Student: The target is the Sphingomonas flagellar basal-body rod modification protein FlgD: MQYSQVEQSIQQTGVLRNMLDKLSSDDLTSAGQLIGKTAEFDSSVSGFSDDNPAEWRWTFGAKPTTLEAEVLDSAGQVVARAQVTADSSGTFTWDGALAAGGKAKEGTYVLRLTAKAADGSTIPANLTSVGKVQEVVSREGELWAGIGGVALPLAKLTRVAA

The starting antibody Fv, numbered sequentially along each chain, is: VH: EVQLQQSGAELVRPGASVKLSCTASGFTFIAYSMHWVKQRPEQGLEWIGRIDTYDGDTRYAPKFQDKATITADTSSNTAYLQLSSLTSEDTAVYYCTRVLHSPEAYFDYWGQGTTLTVSS VL: DIQMTQTTSSLSASLGDRVTISCRASQDISNYLNWYQQKPDGTVKLLIYYTSKLQSGVPSRFSGSGSGTDYSLTISNLEQEDIATYFCQQAYSKYTTFGGGTKLEIK

This is the structural model for those sequences.
């Protein structure tokens, strides 16, 4: 069962990769099929809205000794901090709760991860942003997915799930 | 508190290259793409190109494809415009500006401009 | 590729007037139309984005309208600080383009 689930995940990844290649070249009608689905983008930029918590997935090439997460707004303010379990991969979901109290405005937010190895050196993160596609728009001659007040180009789309 | 501070005026000879800089402060640099716009005297604004500051992806208007190179350094929050093989047609004011990753695309803040004079 | 035309290159008006500046696109740009103000000192500011949305800090006497290929910027109750050149810009296509500008002067 574990082996079978791994093979099914590999096959789903291959199907998603083929679909992503086709969607990056397709017109607006085909991309409309993304609306309502959860999408992953190669970006540290995520959208937050009342209906879309900001969400990121991360990986490191090595297991960090310490890991701190900071959420930044577009104005450069750190609006939330969290100590995160120092694993080689994980997810971070932010419900908009501000460190100063209250709720964040809808909009664009960036996750900054600070990961250090035992020798104190910095370990770079691979980040993806995750969210439910609310619209697809054609702008700047590209197709973009609208998620929680952010727009991300479909060229950066890495995963789609129901 | 948002600032896009551009480098000072340049006087250069034809055939040379120049690298203009735009240092950002007061906002999250990688949440924006950085753009460059040219304005010749008594002429309108021309978009040169942009860079996505997260991954360095660039796009150029066709007129500038072989003229301009846009780079960014996230450690210093600085975008650069390099112009090669300068001619008198490159004499202009050059603006840096930014676009937030939002559903609408607009230039919400502009640098002060850098005057480039190409003179023999 | 998309040509933006501001047919009026220069406009003279009195303080307190209502002024309308037109902009026409060579094709439908789906409301991806922005307006900028350039002061005589070269300072450029966003006024209106996505046809009609007012940028934060911009006075409410500025408004935008239009659709398809035809767009306009309206300044009600003209003030001395409104002496500037106004540019439209389309953000619809792969290569964004600007109108030629409309220089506004006060009599």
């Amino acid at each position: 069962m574990q082996y079978s689930q791994v093979e099914q995940s590999i096959q789903q990844t291959g199907v998603l990769r083929n679909m992503l290649d086709k969607l990056s070249s397709d017109d607006l009608t085909s991309a409309g099929q993304l609306i309502g689905k959860t999408a992953e983008f190669d970006s540290s930029v995520s959208g937050f809205s009342d209906d879309n918590p900001a969400e990121w997935r991360w990986t490191f090439g090595a297991k960090p000794t310490t890991l701190e997460a900071e959420v930044l707004d577009s104005a450069g303010q750190v609006v939330a901090r969290a100590q995160v379990t120092a694993d080689s991969s994980g997810t971070f979901t932010w419900d908009g709760a501000l460190a100063a109290g209250g709720k964040a405005k809808e909009g664009t937010y960036v996750l900054r991860l600070t990961a250090k190895a035992a020798d104190g050196s910095t370990i770079p993160a691979n980040l993806t942003s995750v969210g439910k596609v609310q619209e697809v728009v054609s702008r700047e001659g590209e197709l973009w997915a609208g998620i929680g007040g952010v727009a991300l180009p479909l060229a950066k789309l890495t995963r789609v799930a129901a | 508190e948002v600032q896009l501070q551009q480098s000072g005026a340049e006087l250069v000879r034809p055939g040379a290259s120049v690298k203009l800089s735009c240092t950002a402060s007061g906002f999250t640099f990688i949440a924006y793409s950085m753009h460059w716009v040219k304005q010749r005297p008594e002429q309108g604004l021309e978009w040169i190109g942009r860079i996505d500051t997260y991954d360095g992806d660039t796009r150029y208007a066709p007129k500038f494809q072989d003229k301009a190179t846009i780079t960014a350094d996230t450690s210093s929050n600085t975008a650069y415009l390099q112009l090669s093989s300068l001619t008198s047609e490159d004499t202009a004011v050059y603006y840096c500006t930014r676009v937030l990753h939002s559903p609408e695309a607009y230039f919400d803040y502009w640098g002060q401009g850098t005057t480039l004079t190409v003179s023999s | 590729d998309i040509q933006m035309t501001q047919t009026t290159s220069s406009l003279s008006a009195s303080l307190g007037d209502r002024v309308t500046i037109s902009c026409r696109a060579s094709q439908d740009i789906s409301n991806y139309l922005n307006w900028y103000q350039q002061k005589p000192d070269g300072t450029v500011k966003l006024l209106i984005y996505y046809t009609s949305k007012l940028q934060s800090g911009v006075p409410s006497r500025f408004s935008g309208s239009g659709s398809g290929t035809d767009y306009s910027l309206t300044i009600s109750n003209l003030e001395q600080e409104d002496i500037a050149t106004y540019f439209c810009q389309q953000a619809y296509s792969k290569y964004t383009t600007f109108g030629g500008g409309t220089k506004l002067e006060i009599k």

Tutor: All the structures here are computed rather than measured, so read every effect on binding as a prediction.

Student: Can you tell me whether heavy-chain Thr28→Val + light-chain Ser93→Asp damages the interface?

Tutor: Yes, predicted binding suffers. Thr28, in CDR-H1, hydrogen-bonds to the backbone of the target's Asp73, Ser74 and Gly76. Valine has a similar shape but no hydroxyl. Ser93, in CDR-L3, grazes target Glu140, which might repel an aspartate. The mutant has no reliable pose, and either mutation could be responsible.

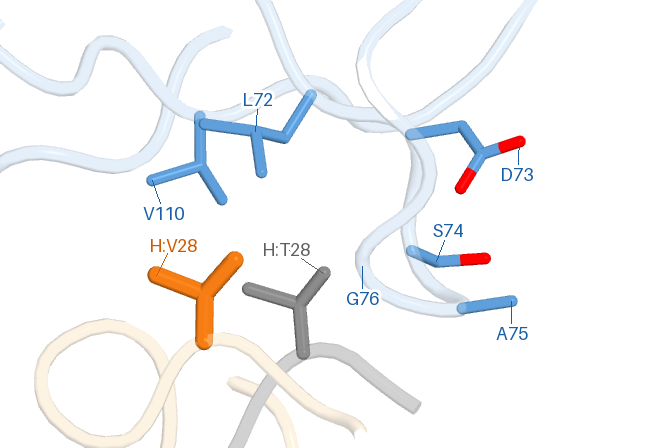
Heavy-chain Thr28→Val near target Asp73, Ser74 and Gly76, with the old side chain gray, the new one orange and target residues blue. Throughout, dashed lines are the polar contacts of just the one model drawn; only those that persist from model to model count as bonds in the text.

Student: Is binding diminished in the light-chain Tyr92→Phe mutant?

Tutor: Yes, it is predicted to be, and the pose becomes uncertain. This CDR-L3 residue bonds backbone to backbone with target Glu140 and Gly141. Phenylalanine could do the same, so those contacts don't explain the loss.

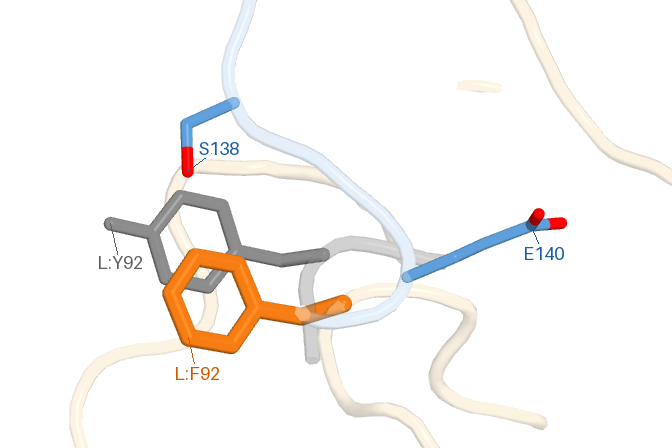
Light-chain Tyr92→Phe near target Ser138 and Glu140.

Student: Is binding impaired by heavy-chain Ala31→Ser?

Tutor: Yes, the predictions show it impaired, with no dependable pose. Ala31, in CDR-H1, only brushes target Val45 and Val110. A hydroxyl may suit those nonpolar neighbors poorly, though such light contact is thin evidence.

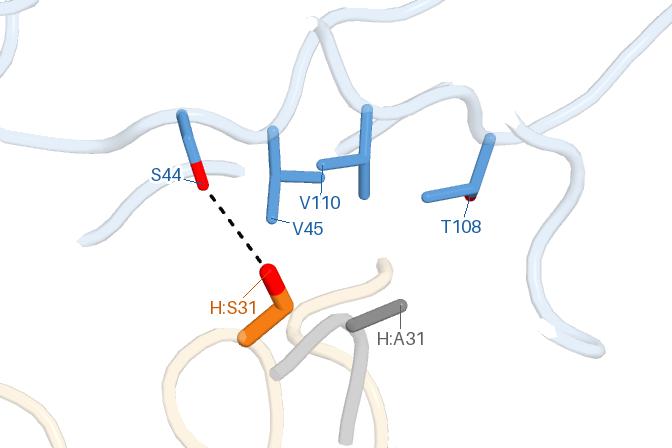
Heavy-chain Ala31→Ser near target Val45 and Val110.

Student: Following heavy-chain Thr28→Glu + Asp52→Glu + His101→Asn, how does the binder compare with the current lead?

Tutor: It is predicted to bind worse, and cannot be placed with confidence. Glutamate at 28 brings a charge toward target Asp73. At 52, in CDR-H2, it lengthens an acid that already pairs with target Lys156. Asparagine at 101, in CDR-H3, removes a ring that rests against target Val45. Their effects can't be separated.

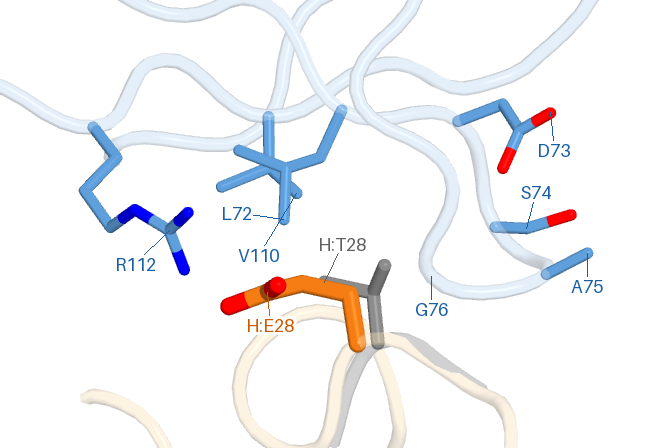
Heavy-chain Thr28→Glu, laid onto the earlier design's pose, near target Asp73, Ser74, Val110 and Arg112.

Student: Can you tell me whether heavy-chain Asp55→Glu + light-chain Ala91→Thr harms the interface?

Tutor: Yes, predicted binding suffers, and no clear pose emerges. Asp55, in CDR-H2, forms a salt bridge with target Lys156, while Ala91, in CDR-L3, bonds through its backbone to target Glu140. A longer acid or a branched side chain might disturb that geometry.

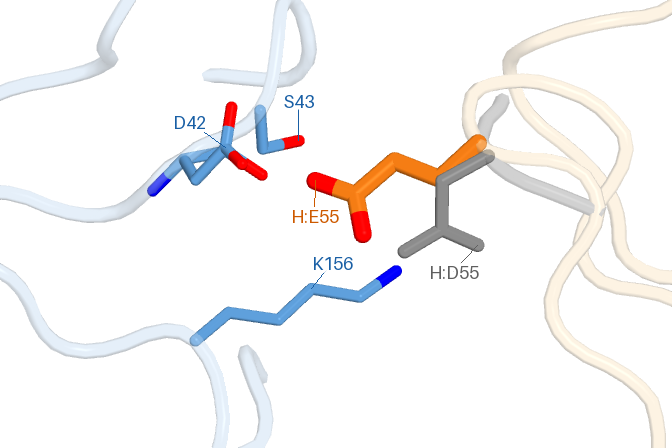
Heavy-chain Asp55→Glu near target Asp42, Ser43 and Lys156.

Student: Does the heavy-chain Pro103→Leu mutant show diminished binding?

Tutor: Yes, computed binding is diminished and the pose is unresolved. The backbone of Pro103 hydrogen-bonds to target Arg139. Proline's rigid ring may hold CDR-H3 in a shape that the bulkier, more flexible leucine cannot maintain.

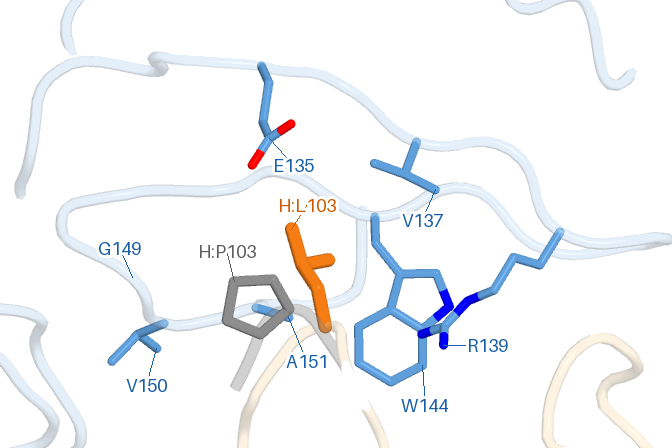
Heavy-chain Pro103→Leu near target Arg139, Trp144, Gly149 and Val150.

Student: Is binding impaired by heavy-chain Tyr54→Leu + light-chain Ala91→Arg + light-chain Lys94→His?

Tutor: Yes, modeled binding is impaired, again without a trustworthy pose. Tyr54, in CDR-H2, lies against target Asp42, Ser43 and Ser44, a polar patch to which leucine offers no side-chain hydrogen bonds. In CDR-L3, arginine may crowd position 91, and histidine removes most of the positive charge at 94, near target Glu140. No single mutation can be blamed, and the starting design remains the current lead.

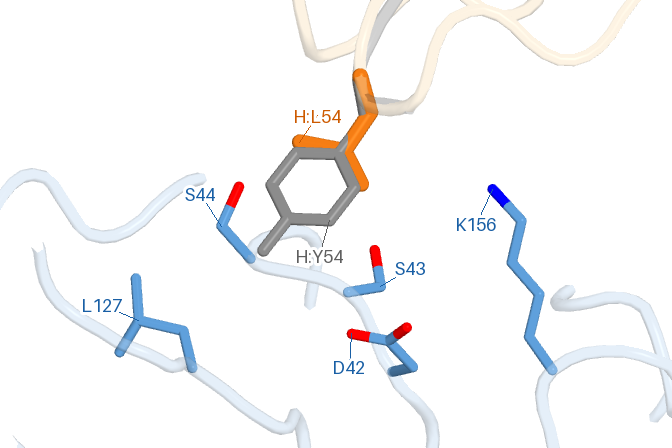
Heavy-chain Tyr54→Leu, laid onto the earlier design's pose, near target Asp42, Ser43, Ser44 and Lys156.

Student: Following heavy-chain His101→Tyr + Ser102→Gly + Ala105→Tyr, how does the binder compare with the current lead?

Tutor: It is predicted to bind far better, so all three CDR-H3 mutations carry forward. Tyr101 keeps histidine's contacts with target Val45 and Thr108, reaches Trp144 and adds a backbone bond with Ala151. Gly102 preserves serine's backbone bond to target Arg139. Where Ala105 met only target Glu140, Tyr105 also covers Arg139.

Elsewhere, heavy-chain Arg50 and Arg59 gain salt bridges with Glu140, while light-chain Tyr32 loses touch with Arg139. The larger rings plausibly fill the interface better, but the gain belongs to the set.

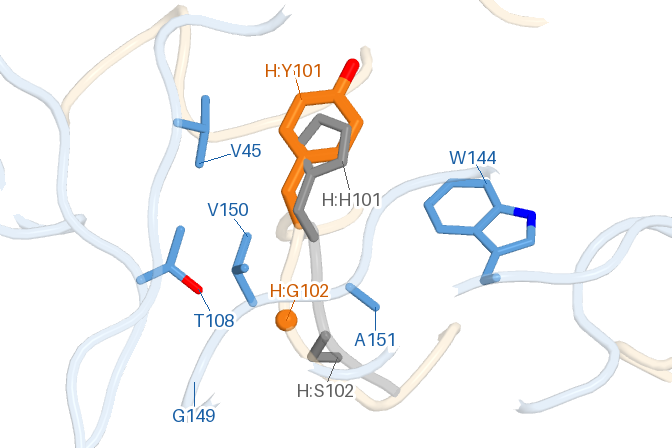
Heavy-chain His101→Tyr + Ser102→Gly near target Val45, Thr108, Trp144 and Ala151, with the old binder laid onto the new pose.

Student: Can you tell me whether heavy-chain Phe27→Tyr + Leu100→Arg damages the interface?

Tutor: Yes, predicted binding suffers badly. Phe27, in CDR-H1, sits against target Ala75, which tyrosine only skims. Arg100, in CDR-H3, hydrogen-bonds to target Thr108 but gives up leucine's close fit there and its backbone bond to Arg139. Heavy-chain Tyr101 also loses its bond with target Ala151. The new hydrogen bond seems too little to offset these losses.

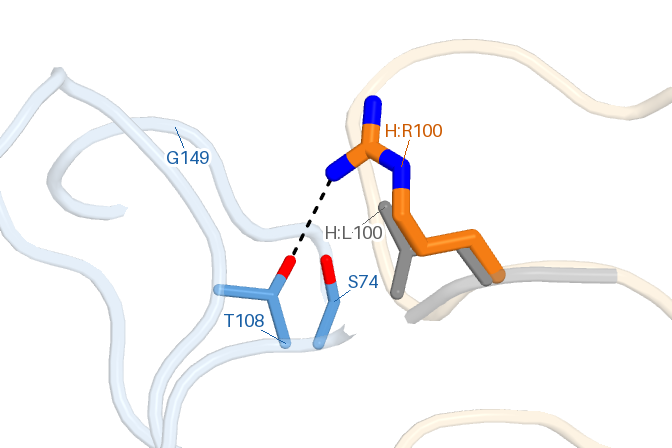
Heavy-chain Leu100→Arg near target Ser74, Thr108 and Gly149.

Student: Is binding diminished in the heavy-chain Asp55→Ser + Leu100→His mutant?

Tutor: No, it is predicted to be about the same, so the current lead stays. Ser55 replaces the salt bridge to target Lys156 with a hydrogen bond. His100 keeps leucine's contacts with target Thr108 and Arg139 and adds a hydrogen bond to Thr108. Heavy-chain Ala31 and Tyr32 slip off target Ser74, and Tyr101 loses its Ala151 bond, so gains and losses may cancel.

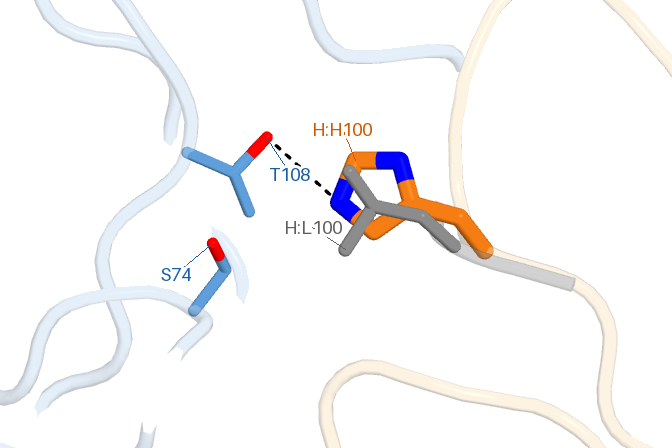
Heavy-chain Leu100→His near target Ser74 and Thr108.

Student: Is binding impaired by light-chain Ser93→Ile?

Tutor: Not at all; predicted binding is enhanced, and this becomes the current lead. Serine hardly reached target Glu140 and Gly141, whereas isoleucine settles against Ser138.

The heavy chain adjusts too. Trp47 meets target Glu140, Arg50 gains a salt bridge with Glu142, and Arg59 loses its bridge with Glu140. Backbone bonding to target Arg139 passes from Leu100 and Gly102 to Pro103. The added nonpolar bulk may seat this edge of the interface better.

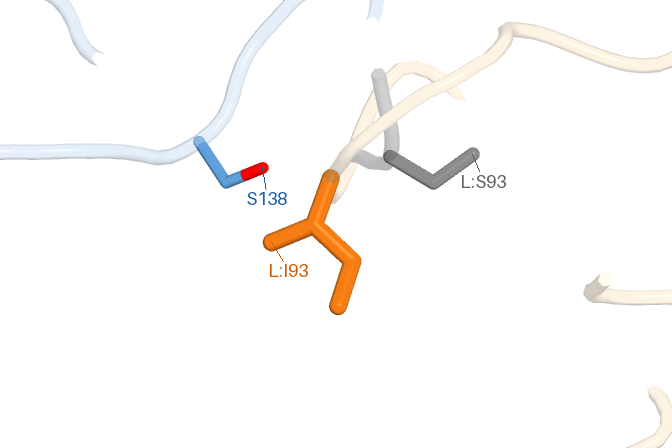
Light-chain Ser93→Ile near target Ser138, with the old binder laid onto the new pose.

Student: Following heavy-chain Tyr105→Leu, how does the binder compare with the current lead?

Tutor: It is predicted to bind far worse, with no convincing pose. Tyr105 lies along target Arg139 and Glu140 and by now also hydrogen-bonds to Glu140. Leucine has neither the flat ring nor the hydroxyl. As this is the only mutation, it suggests that those features matter and that nonpolar bulk alone is not enough.

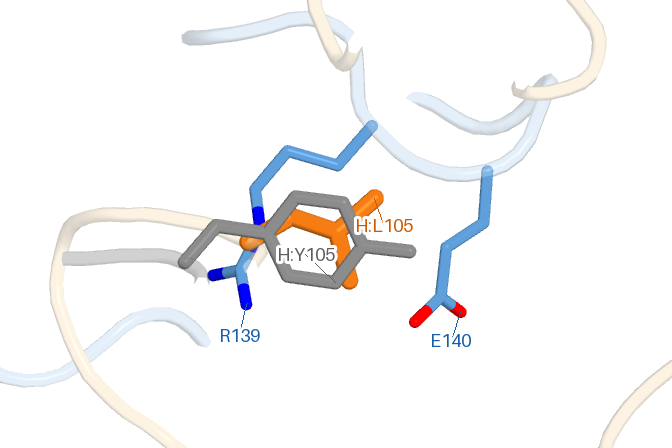
Heavy-chain Tyr105→Leu near target Arg139 and Glu140.

Student: Can you tell me whether heavy-chain Tyr54→Leu + heavy-chain Arg59→Ala + light-chain Lys94→Thr harms the interface?

Tutor: Yes, predicted binding suffers severely, and the pose is unreliable. In the current lead, Tyr54 touches target Ser43 and Lys156, Arg59 in CDR-H2 pairs with Glu142, and the Lys94 backbone bonds to Glu140. Removing two positive charges beside that acidic loop could be costly. Leucine at 54 has now appeared in two weaker mutants, but never alone.

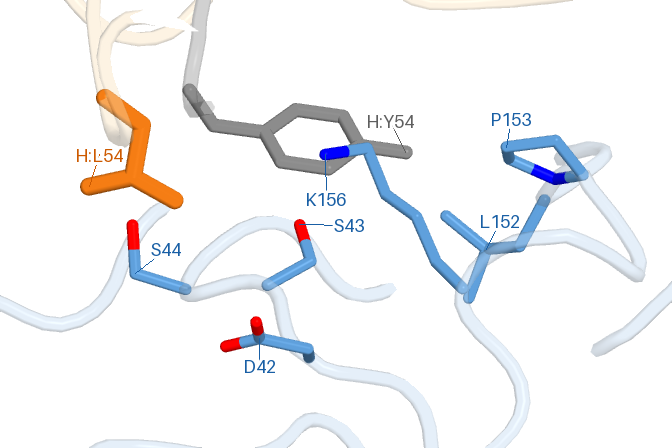
Heavy-chain Tyr54→Leu near target Ser43, Ser44 and Lys156.

Student: Is binding diminished in the heavy-chain Tyr54→Glu + Gly102→Ile mutant?

Tutor: No, it is predicted to be enhanced, and both mutations are kept. Where tyrosine simply leaned on the target, Glu54 hydrogen-bonds to Ser43 and Ser44 and forms a salt bridge with Lys156. Heavy-chain Asp52 also pairs with that lysine, while Asp55 and Asp57 let go, leaving Asp57 near the like charge of target Glu142.

Ile102, like glycine, makes only glancing contact, though neighboring Tyr101 now reaches target Leu152. The contacts point toward Glu54, but the two mutations are not tested separately.

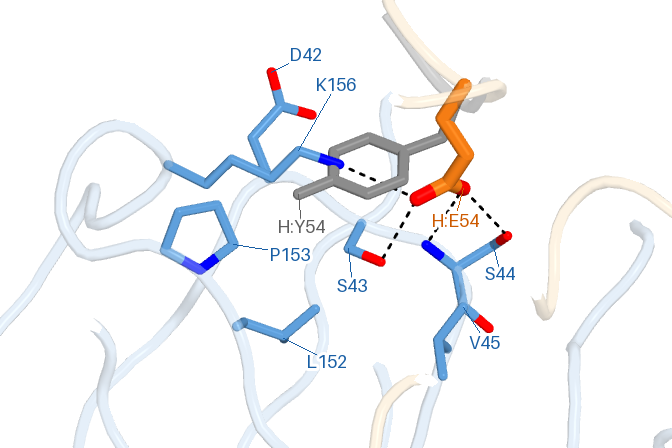
Heavy-chain Tyr54→Glu near target Ser43, Ser44 and Lys156.

Student: Which design is best overall?

Tutor: That one, which has a confidently modeled interface and is predicted to bind far better than the start. It carries heavy-chain Tyr54→Glu + His101→Tyr + Ser102→Ile + Ala105→Tyr and light-chain Ser93→Ile.

Its sequence is: VH: EVQLQQSGAELVRPGASVKLSCTASGFTFIAYSMHWVKQRPEQGLEWIGRIDTEDGDTRYAPKFQDKATITADTSSNTAYLQLSSLTSEDTAVYYCTRVLYIPEYYFDYWGQGTTLTVSS VL: DIQMTQTTSSLSASLGDRVTISCRASQDISNYLNWYQQKPDGTVKLLIYYTSKLQSGVPSRFSGSGSGTDYSLTISNLEQEDIATYFCQQAYIKYTTFGGGTKLEIK

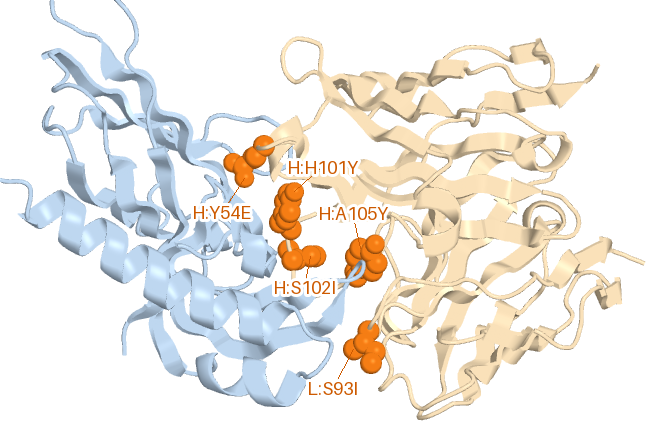
The whole final complex, with the target pale blue, the binder pale orange and the side chains that differ from the start as orange spheres.

Student: What does this target want from a binder?

Tutor: In heavy-chain CDR-H3, the predictions favor tyrosine at 101 against target Val45, Trp144 and Leu152, proline at 103 by Arg139, and tyrosine at 105 along Arg139 and Glu140. Position 100 appears to need a close fit against Thr108, from leucine or perhaps histidine.

Around that core, they favor matched charges: heavy-chain Arg50 and Arg59 by the target's Glu140 and Glu142, and heavy-chain Asp52 and Glu54 by Lys156. Heavy-chain Thr28 offers a hydroxyl to the target loop from Asp73 to Gly76, and light-chain Ile93 supplies nonpolar contact with Ser138.

The clearest things to avoid, each predicted to weaken binding on its own, are leucine at heavy-chain 103 or 105, serine at heavy-chain 31 and phenylalanine at light-chain 92. Replacing heavy-chain Thr28 or Arg59, or placing leucine at 54 or arginine at 100, also looks unfavorable, but that evidence comes only from combined mutations.